The site on this target, an HTH arsR-type domain-containing protein from Micrococcaceae, posed a problem of mixed chemistry. Nonpolar side chains lay among acidic and basic ones, across helices, strands and loops. A binder had to cover the greasy parts without stranding polar groups, which pay to shed their water.

Target sequence: MAIGLMGNRARVDILRRLSMLGPSTIGRLQAAVDISRPSLNRHLDFLAEAGLVQTDPPAGMRHGKDVVYMVQSSRVRELTQEYISYVEGL

Starting nanobody (VHH): EVQLVESGGGLVQPGGSLRLSCTASGMTSSNNYLGWYRQAPGNQRELAATISNKGNTYYADSVKGRFTISRDKNTVYLQMNSLKPEDTAVYYCHLFEILSSDDGKSYWGQGTQVTVSS

Computed backbone of the complex, before any changes:
């Protein structure tokens, strides 16, 4: 998990920009990152499945609604610590 | 036009409390988030807390459990308890109006200073 995240600059950039923006629609987020819409959707799906991004409405309840994305900061912090521990041989 | 009128900042000792308020007028969308961002000297502006028109709340981890956001129609309140020196910042009221997945608008207040120091 942490290695896959840290090895992908686009995913890290998305998390960084979304943290700065707060709750955002995909259009608001795309304006802040230089990533194609299809790629942004794929990265957001990965981040949501990994629990690093949450949505309002939640997964499975999004039909016909504007989805708002937001960072799960505590989860991001946990994964960063896991990455540091891995690098340090722990 | 959208206007955001903030109040409630000030100087407080560590462990103290403050309550911020902000009233939004001129909104064109009922689907929105109204809340607070903060900026300490030398740092980027960051989310503190925000609440949707439906009552869904979102807090930065650094304030969770200490800050409580609440909303009455177009007025948002931020109750800040157990304040720490690292909470010192200019707090900006922020409105995000959602028009569609690709169309939305952000508005910012002028900011109110919160200083936590002994």
């Amino acid at each position: 998990m942490a290695i896959g995240l840290m090895g992908n600059r686009a995913r890290v950039d998305i998390l960084r920009r979304l943290s700065m923006l707060g709750p955002s629609t995909i259009g608001r987020l795309q304006a802040a990152v230089d990533i194609s819409r299809p790629s942004l959707n794929r990265h957001l799906d990965f981040l949501a499945e990994a629990g690093l991004v949450q949505t309002d409405p939640p997964a499975g309840m999004r039909h016909g609604k504007d989805v708002v994305y937001m960072v799960q900061s505590s989860r991001v912090r946990e994964l960063t610590q896991e990455y540091i521990s891995y690098v340090e041989g722990l | 036009e959208v206007q955001l009128v903030e109040s409630g900042g000030g100087l407080v000792q560590p462990g103290g409390s403050l309550r911020l308020s902000c009233t939004a007028s001129g909104m064109t969308s009922s689907n929105n988030y109204l809340g607070w961002y903060r900026q300490a000297p030398g740092n980027q502006r960051e989310l503190a807390a925000t609440i949707s028109n439906k009552g869904n709340t979102y807090y930065a981890d650094s304030v969770k459990g200490r800050f409580t956001i609440s909303r009455d129609k177009n007025t948002v309140y931020l109750q800040m308890n157990s304040l720490k020196p690292e909470d010192t910042a200019v707090y900006y009221c922020h409105l995000f109006e959602i028009l569609s997945s690709d169309d939305g608008k952000s508005y910012w207040g002028q900011g109110t200073q919160v200083t936590v120091s002994s």

Residues are numbered sequentially along each chain, not by an antibody scheme. Nothing was measured in a laboratory: every structure and every outcome was computed. Each mutant was built on, and compared with, the best design so far, called the template.

## Mutant 1: Y33L

The predicted outcome of Y33L was a gain of affinity. In the binder's CDR1, Tyr33 had rested on the target's Pro23 and Val68. Leucine kept Val68 and met the target's Asp56 as the pose shifted. In the binder's framework, Tyr37 moved onto Pro23 and Glu46 formed a salt bridge with the target's Arg77. The smaller side chain may have let the whole binder seat better. This mutant became the template.

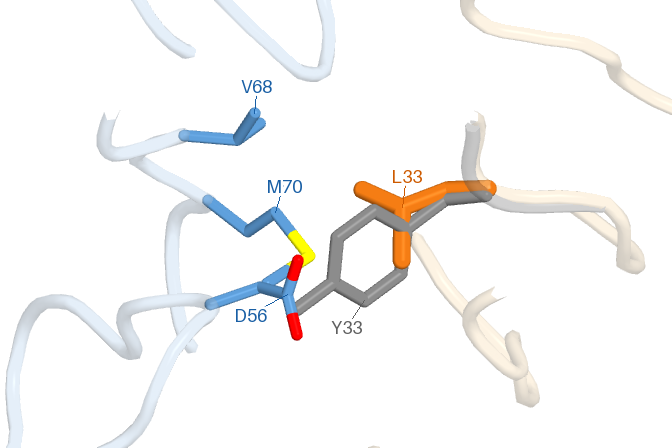
Y33L near target Asp56, Val68 and Met70, with the old binder laid onto the new pose; the old side chain is gray, the new one orange and target residues blue. Each close-up shows one of several predicted models, with close polar atoms joined by dashes; the description keeps to bonds found in a majority of the models.

## Mutant 2: L33P, Y58E, G104D

The mutant combining L33P, Y58E and G104D probably bound far less strongly. It could not be placed reliably on the target. The template's Leu33 had packed against the target's Val68, its Tyr58 had hydrogen-bonded to the target's Asp56, and its Gly104 backbone to Arg28. Glutamate near Asp56 could have been repelled, but no substitution could be blamed individually.

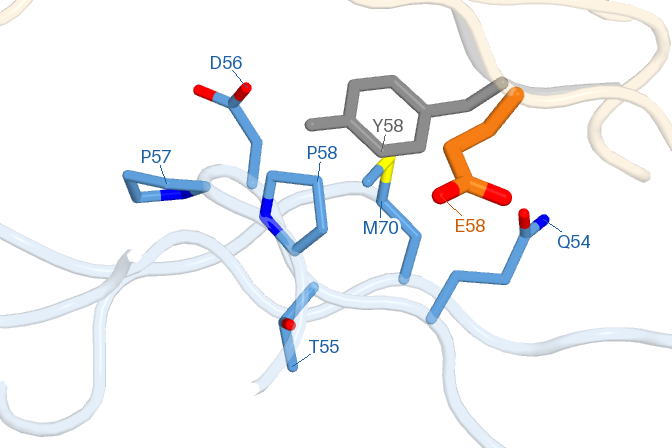
Y58E laid onto the earlier pose, near target Thr55, Asp56 and Met70.

## Mutant 3: G104T

Think of G104T as neutral for predicted binding. In the binder's CDR3, a backbone hydrogen bond to the target's Arg28 gave way to threonine packing against the target's Thr25. The pose shifted, and gains and losses elsewhere apparently balanced. The template was kept.

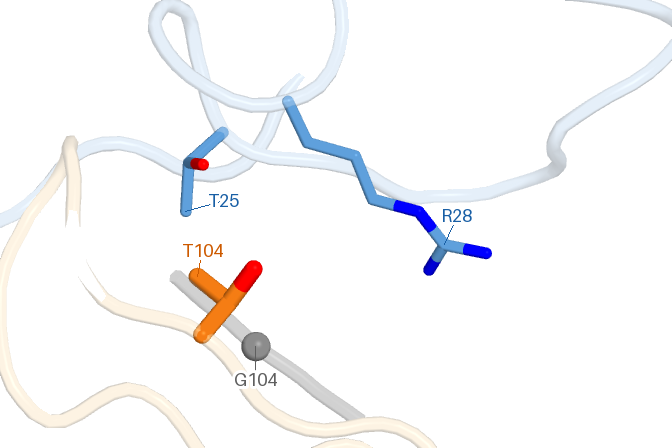
G104T beside target Thr25 and Arg28.

## Mutant 4: Y58F

Set against the template, Y58F was far inferior in predicted binding. In the binder's CDR2, Tyr58 had hydrogen-bonded to the target's Asp56 and Thr55 backbone while lying against Met70. Phenylalanine still reached Met70, along with the target's Gln54 and Gln72, but made neither bond. Since the two side chains differ only by a hydroxyl, that group seemed to anchor the ring at this polar strand.

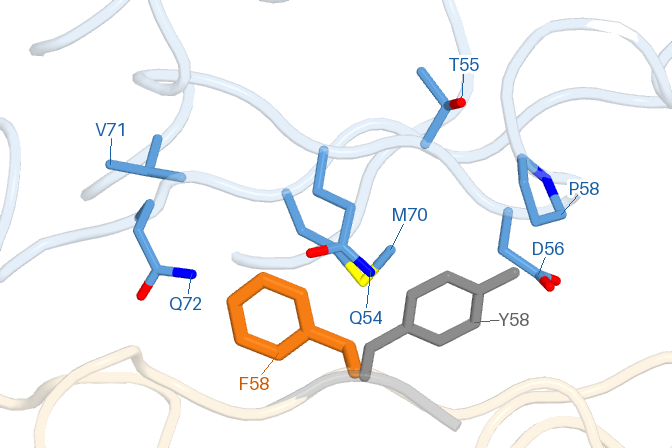
Y58F among target Gln54, Thr55, Asp56, Met70 and Gln72.

## Mutant 5: N56D

For N56D, the prediction was no change in affinity. The binder's Asn56, in CDR2, had only grazed the target's Asp56 and Pro58. Aspartate brought like charges close, and the binder's Tyr58 lost its bond to the target's Thr55. Water may have screened the repulsion at this peripheral position.

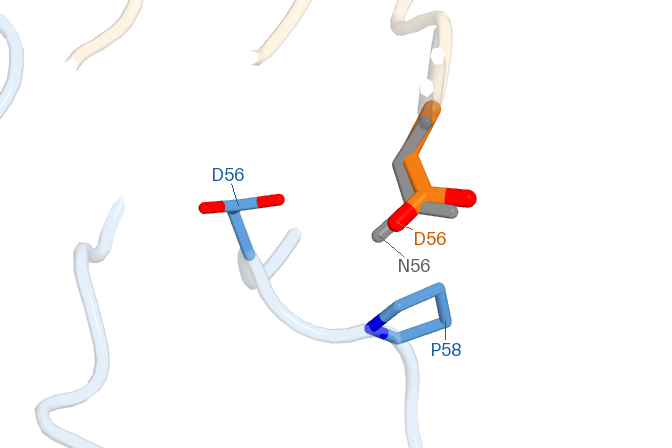
N56D near target Asp56 and Pro58.

## Mutant 6: H94G, F96L, S101E

With H94G, F96L and S101E, all in CDR3, the binder probably held on far less strongly. Glycine gave up the contact of the binder's His94 with the target's Pro23, and Leu96 covered less surface than phenylalanine had. Glu101 kept serine's backbone bonds and added a salt bridge to the target's Arg37. Whatever that bridge offered, it did not rescue the combination.

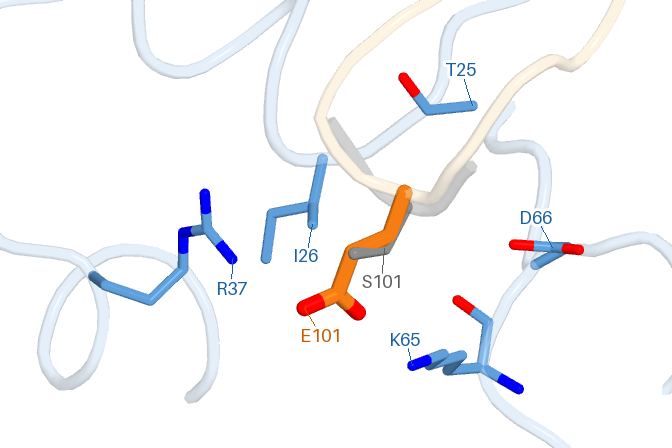
S101E near target Thr25, Arg37 and Asp66.

## Mutant 7: H94W, F96L, S101R

Think of H94W, F96L and S101R together as a large predicted downgrade. The binder's Trp94 preserved contact with the target's Pro23, but Leu96 again covered less, and Arg101 bonded to the target's Thr25 without serine's links to Gly27 and Asp66. F96L, shared with the previous mutant, was a suspect, though neither mutant isolated it.

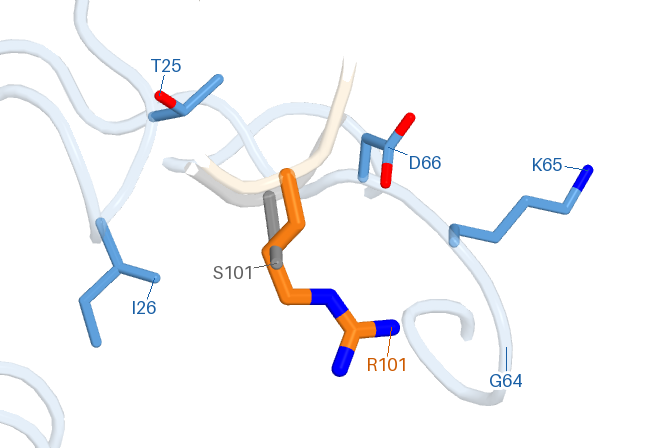
S101R near target Thr25, Ile26 and Asp66.

## Mutant 8: L33Y, N56T, I98V

The mutant carrying L33Y, N56T and I98V fell far below the template in predicted binding. The binder's Tyr33 hydrogen-bonded to the target's Asp56, and its Thr56 packed there too. In CDR3, shortening Ile98 kept the target's Asp66 but lost Val68. The binder's Tyr59 also lost backbone bonds to the target's Gln54 and Gln72, so new local contacts may have come at the expense of the wider fit.

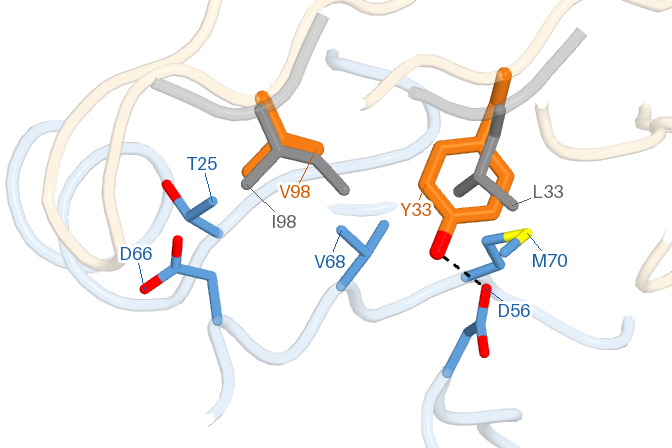
L33Y and I98V near target Asp56, Asp66, Val68 and Met70.

## Mutant 9: F96L

The predicted outcome of F96L alone was a loss of affinity. The binder's Phe96 had spread across the target's Pro23, Ser24, Thr25, Arg28 and Val68, whereas leucine reached only Pro23 and Val68. A broad, flat ring apparently suited this surface, where hydrophobicity alone was not enough. The loss was milder than in mutants 6 and 7, suggesting that their other substitutions added to the cost.

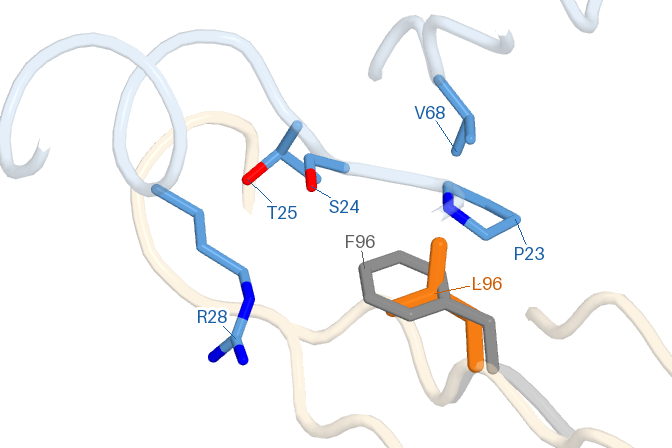
F96L over target Pro23, Ser24, Thr25, Arg28 and Val68.

## Mutant 10: L33H

The L33H mutant probably bound far less strongly. Histidine hydrogen-bonded to the target's Asp56 and touched Met70, but left Val68. The binder's Tyr58 and Tyr59 lost bonds to the target's Thr55 and Gln54, respectively. A rigid, polar ring seemed a poor replacement for leucine's nonpolar branch, even with a hydrogen bond to offer.

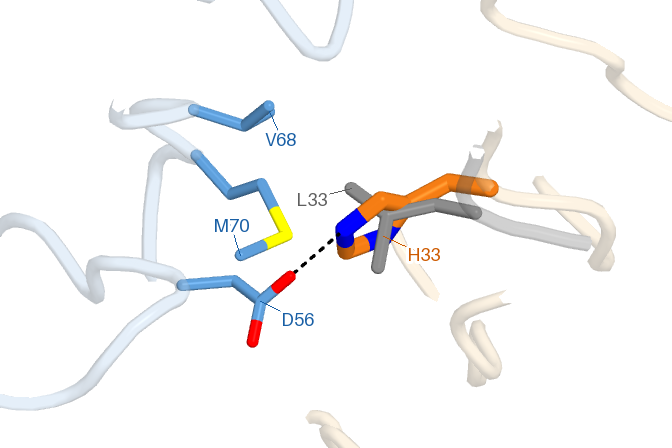
L33H near target Asp56, Val68 and Met70.

## Mutant 11: S106L

Think of S106L as a predicted upgrade to binding. The binder's Ser106, late in CDR3, had merely brushed the target's Arg28. Leucine reached the target's Pro23, whose nonpolar ring is a natural partner for it, while the binder's His94 lost that contact. The binder's Leu33 also gained the target's Met70. Better burial of nonpolar surface was a plausible cause, and this mutant became the template.

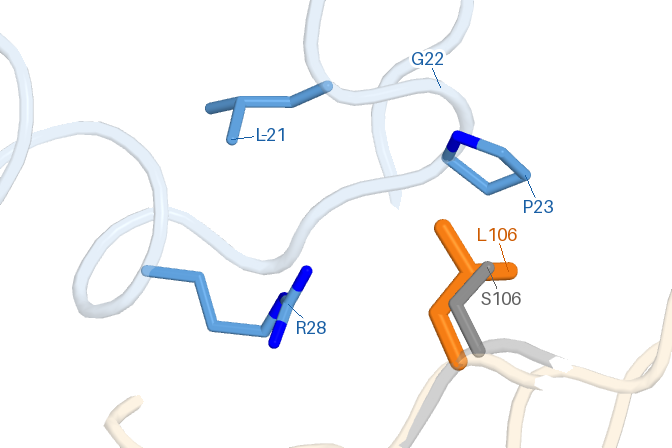
S106L near target Gly22, Pro23 and Arg28.

## Mutant 12: S101P

Compared with the new template, S101P was indistinguishable in predicted binding. The binder's Ser101 had made backbone bonds to the target's Thr25, Gly27 and Asp66, which proline only skimmed. Proline has no amide hydrogen to donate, but its stiffening of the loop may have compensated. The substitution was not retained.

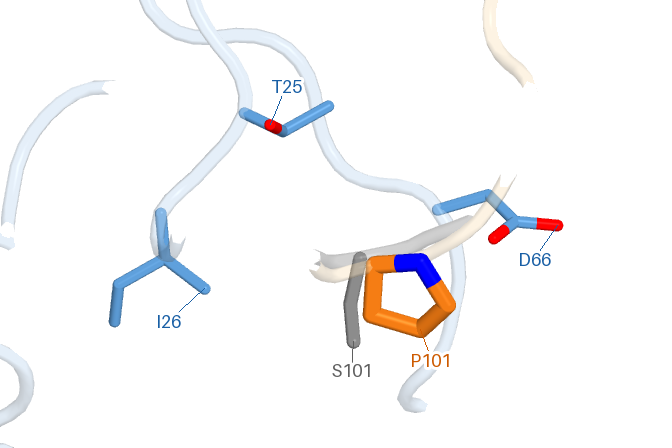
S101P near target Thr25, Ile26 and Asp66.

## Mutant 13: L99E

For L99E, no change in affinity was predicted. Both side chains at this CDR3 position stayed at the fringe of the target's Asp66. A residue facing mostly water can usually accept a charge cheaply, which probably explained the tolerance.

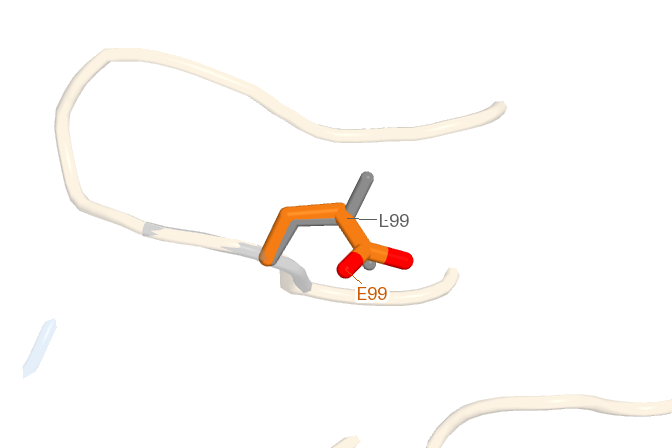
L99E, with no target residue close enough to be drawn.

## Mutant 14: L33Y

The L33Y mutant probably bound far less strongly. Leucine had touched the target's Asp56, Val68 and Met70, whereas tyrosine returned to Pro23 and Val68. The pose shifted, and the binder's Tyr37 left the target's Gly22 and Pro23 for Leu21, as in the starting design. This isolated reversal supported the idea that a ring at position 33 hindered seating.

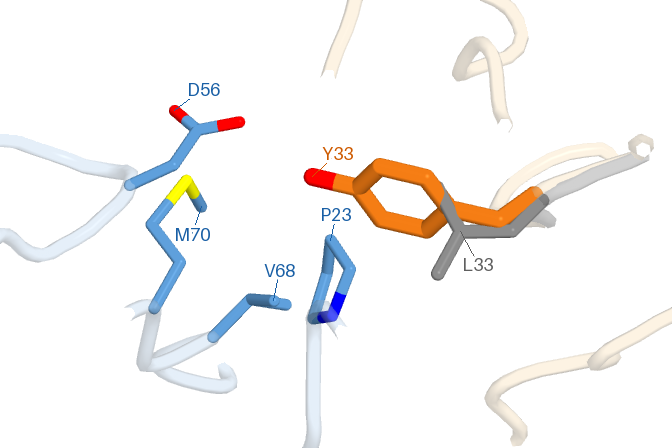
L33Y near target Pro23, Asp56, Val68 and Met70, with the old binder laid onto the new pose.

## Mutant 15: L33Y, L99F, S101R

Think of L33Y, L99F and S101R as a large combined downgrade in predicted binding. The binder's Phe99 remained peripheral, and Arg101 kept serine's backbone bonds while packing against the target's Asp66. Tyr33 bonded to the target's Asp56 but lost Met70, and the binder's Asp61 let go of the target's Gln72. Given mutant 14, tyrosine could have accounted for the drop, leaving the other effects unresolved.

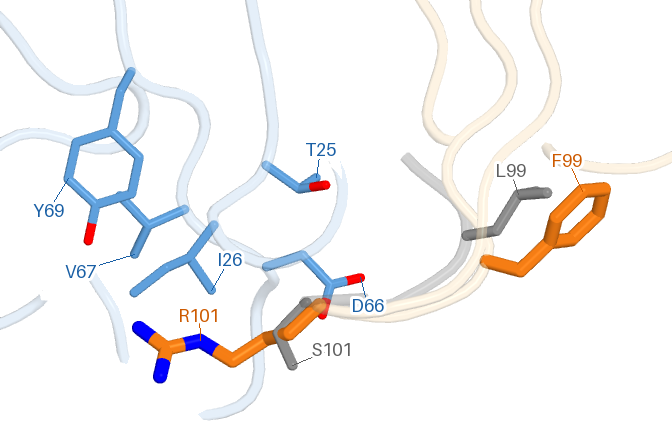
S101R and L99F near target Thr25, Ile26 and Asp66.

## Mutant 16: S52N, S101P, G104T

Set against the template, S52N with S101P and G104T was superior in predicted binding. In the binder's CDR2, Asn52 hydrogen-bonded to the target's Asp56, which serine had scarcely reached. Pro101 kept backbone bonds to the target's Thr25 and Gly27, though not Asp66, and Thr104 settled against Thr25. The latter two substitutions had been neutral separately, which hinted at a role for asparagine, but it was never tested alone. All three entered the template.

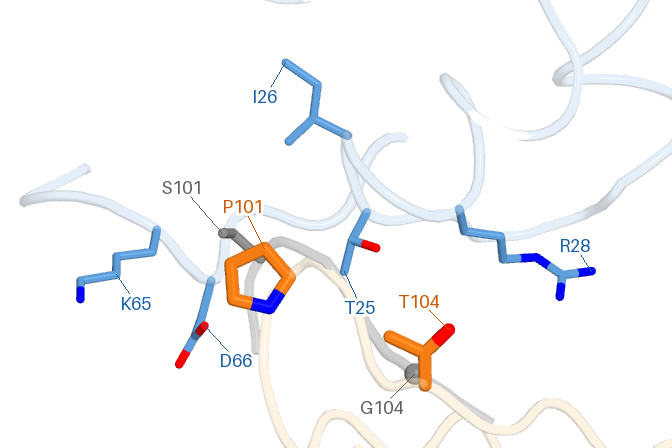
S101P and G104T near target Thr25, Arg28 and Asp66.

## Mutant 17: N56S

The predicted outcome of N56S was a large loss of affinity. Neither side chain did more than graze the target's Asp56. Yet the pose shifted, taking the binder's Leu33 off the target's Val68 and its Tyr37 off Gly22 and Pro23. Local contacts did not explain this, especially as aspartate had earlier been tolerated here.

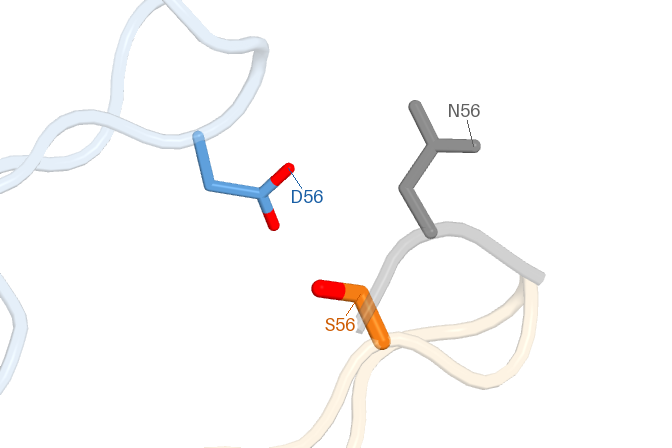
N56S near target Asp56.

## Mutant 18: K54S

The K54S mutant probably bound far less strongly. Neither lysine nor serine at this CDR2 position touched the target consistently, but the pose shifted and the binder's Tyr37 again left the target's Gly22 and Pro23. An indirect effect on the loop was possible, but the contacts gave no explanation.

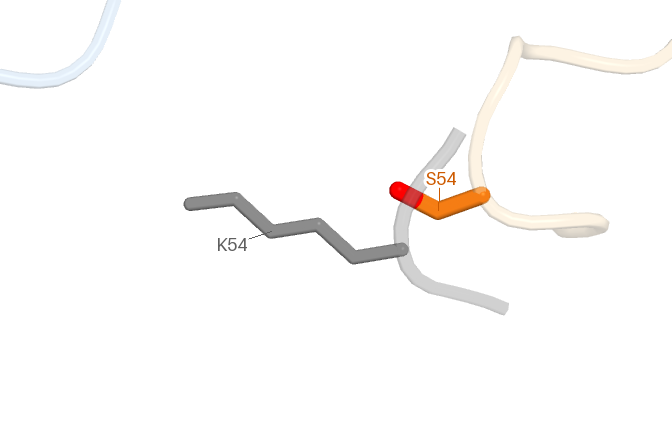
K54S, with no target residue close enough to be drawn.

## The resulting design

Mutant 16 was the best overall, carrying Y33L, S52N, S101P, G104T and S106L. Its interface was modelled with confidence, and its predicted binding was far better than that of the start.

Final sequence: EVQLVESGGGLVQPGGSLRLSCTASGMTSSNNLLGWYRQAPGNQRELAATINNKGNTYYADSVKGRFTISRDKNTVYLQMNSLKPEDTAVYYCHLFEILSPDDTKLYWGQGTQVTVSS

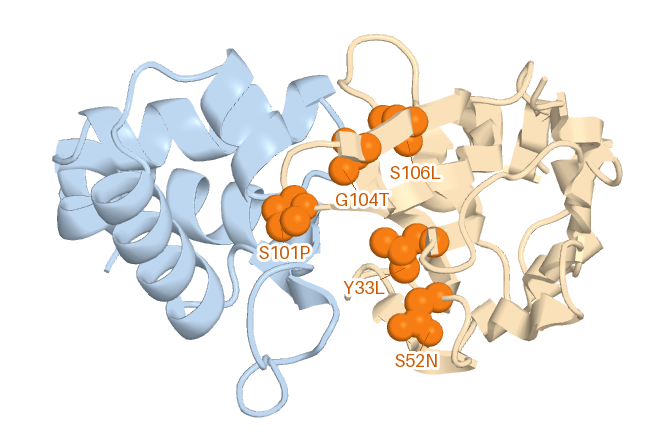
The final complex, with the target pale blue, the binder pale orange and side chains that differ from the start as orange spheres.

## What the target wanted

The predictions favored nonpolar cover around the target's Pro23 and Val68: leucine at binder position 33, a broad phenylalanine ring at 96 and leucine at 106, supported by Tyr37, Ile98 and Trp108. At the target's Asp56, they favored the binder's Tyr58 with its hydroxyl intact, possibly helped by Asn52.

Around this core, the binder's Glu46 and Asp102 paired with the target's Arg77 and Arg37, and its Tyr59 and Asp61 held Gln72, although these positions were never varied. Binder position 101 worked mainly through its backbone and accepted serine or proline, while 104 accepted threonine and 99 tolerated a charge.

The predictions argued against tyrosine or histidine at binder position 33, removing the hydroxyl at 58 and shrinking the ring at 96. They also disfavored serine at 54 or 56, for unclear reasons. An added hydrogen bond or salt bridge was no guarantee of better predicted binding, particularly when established contacts were lost with it.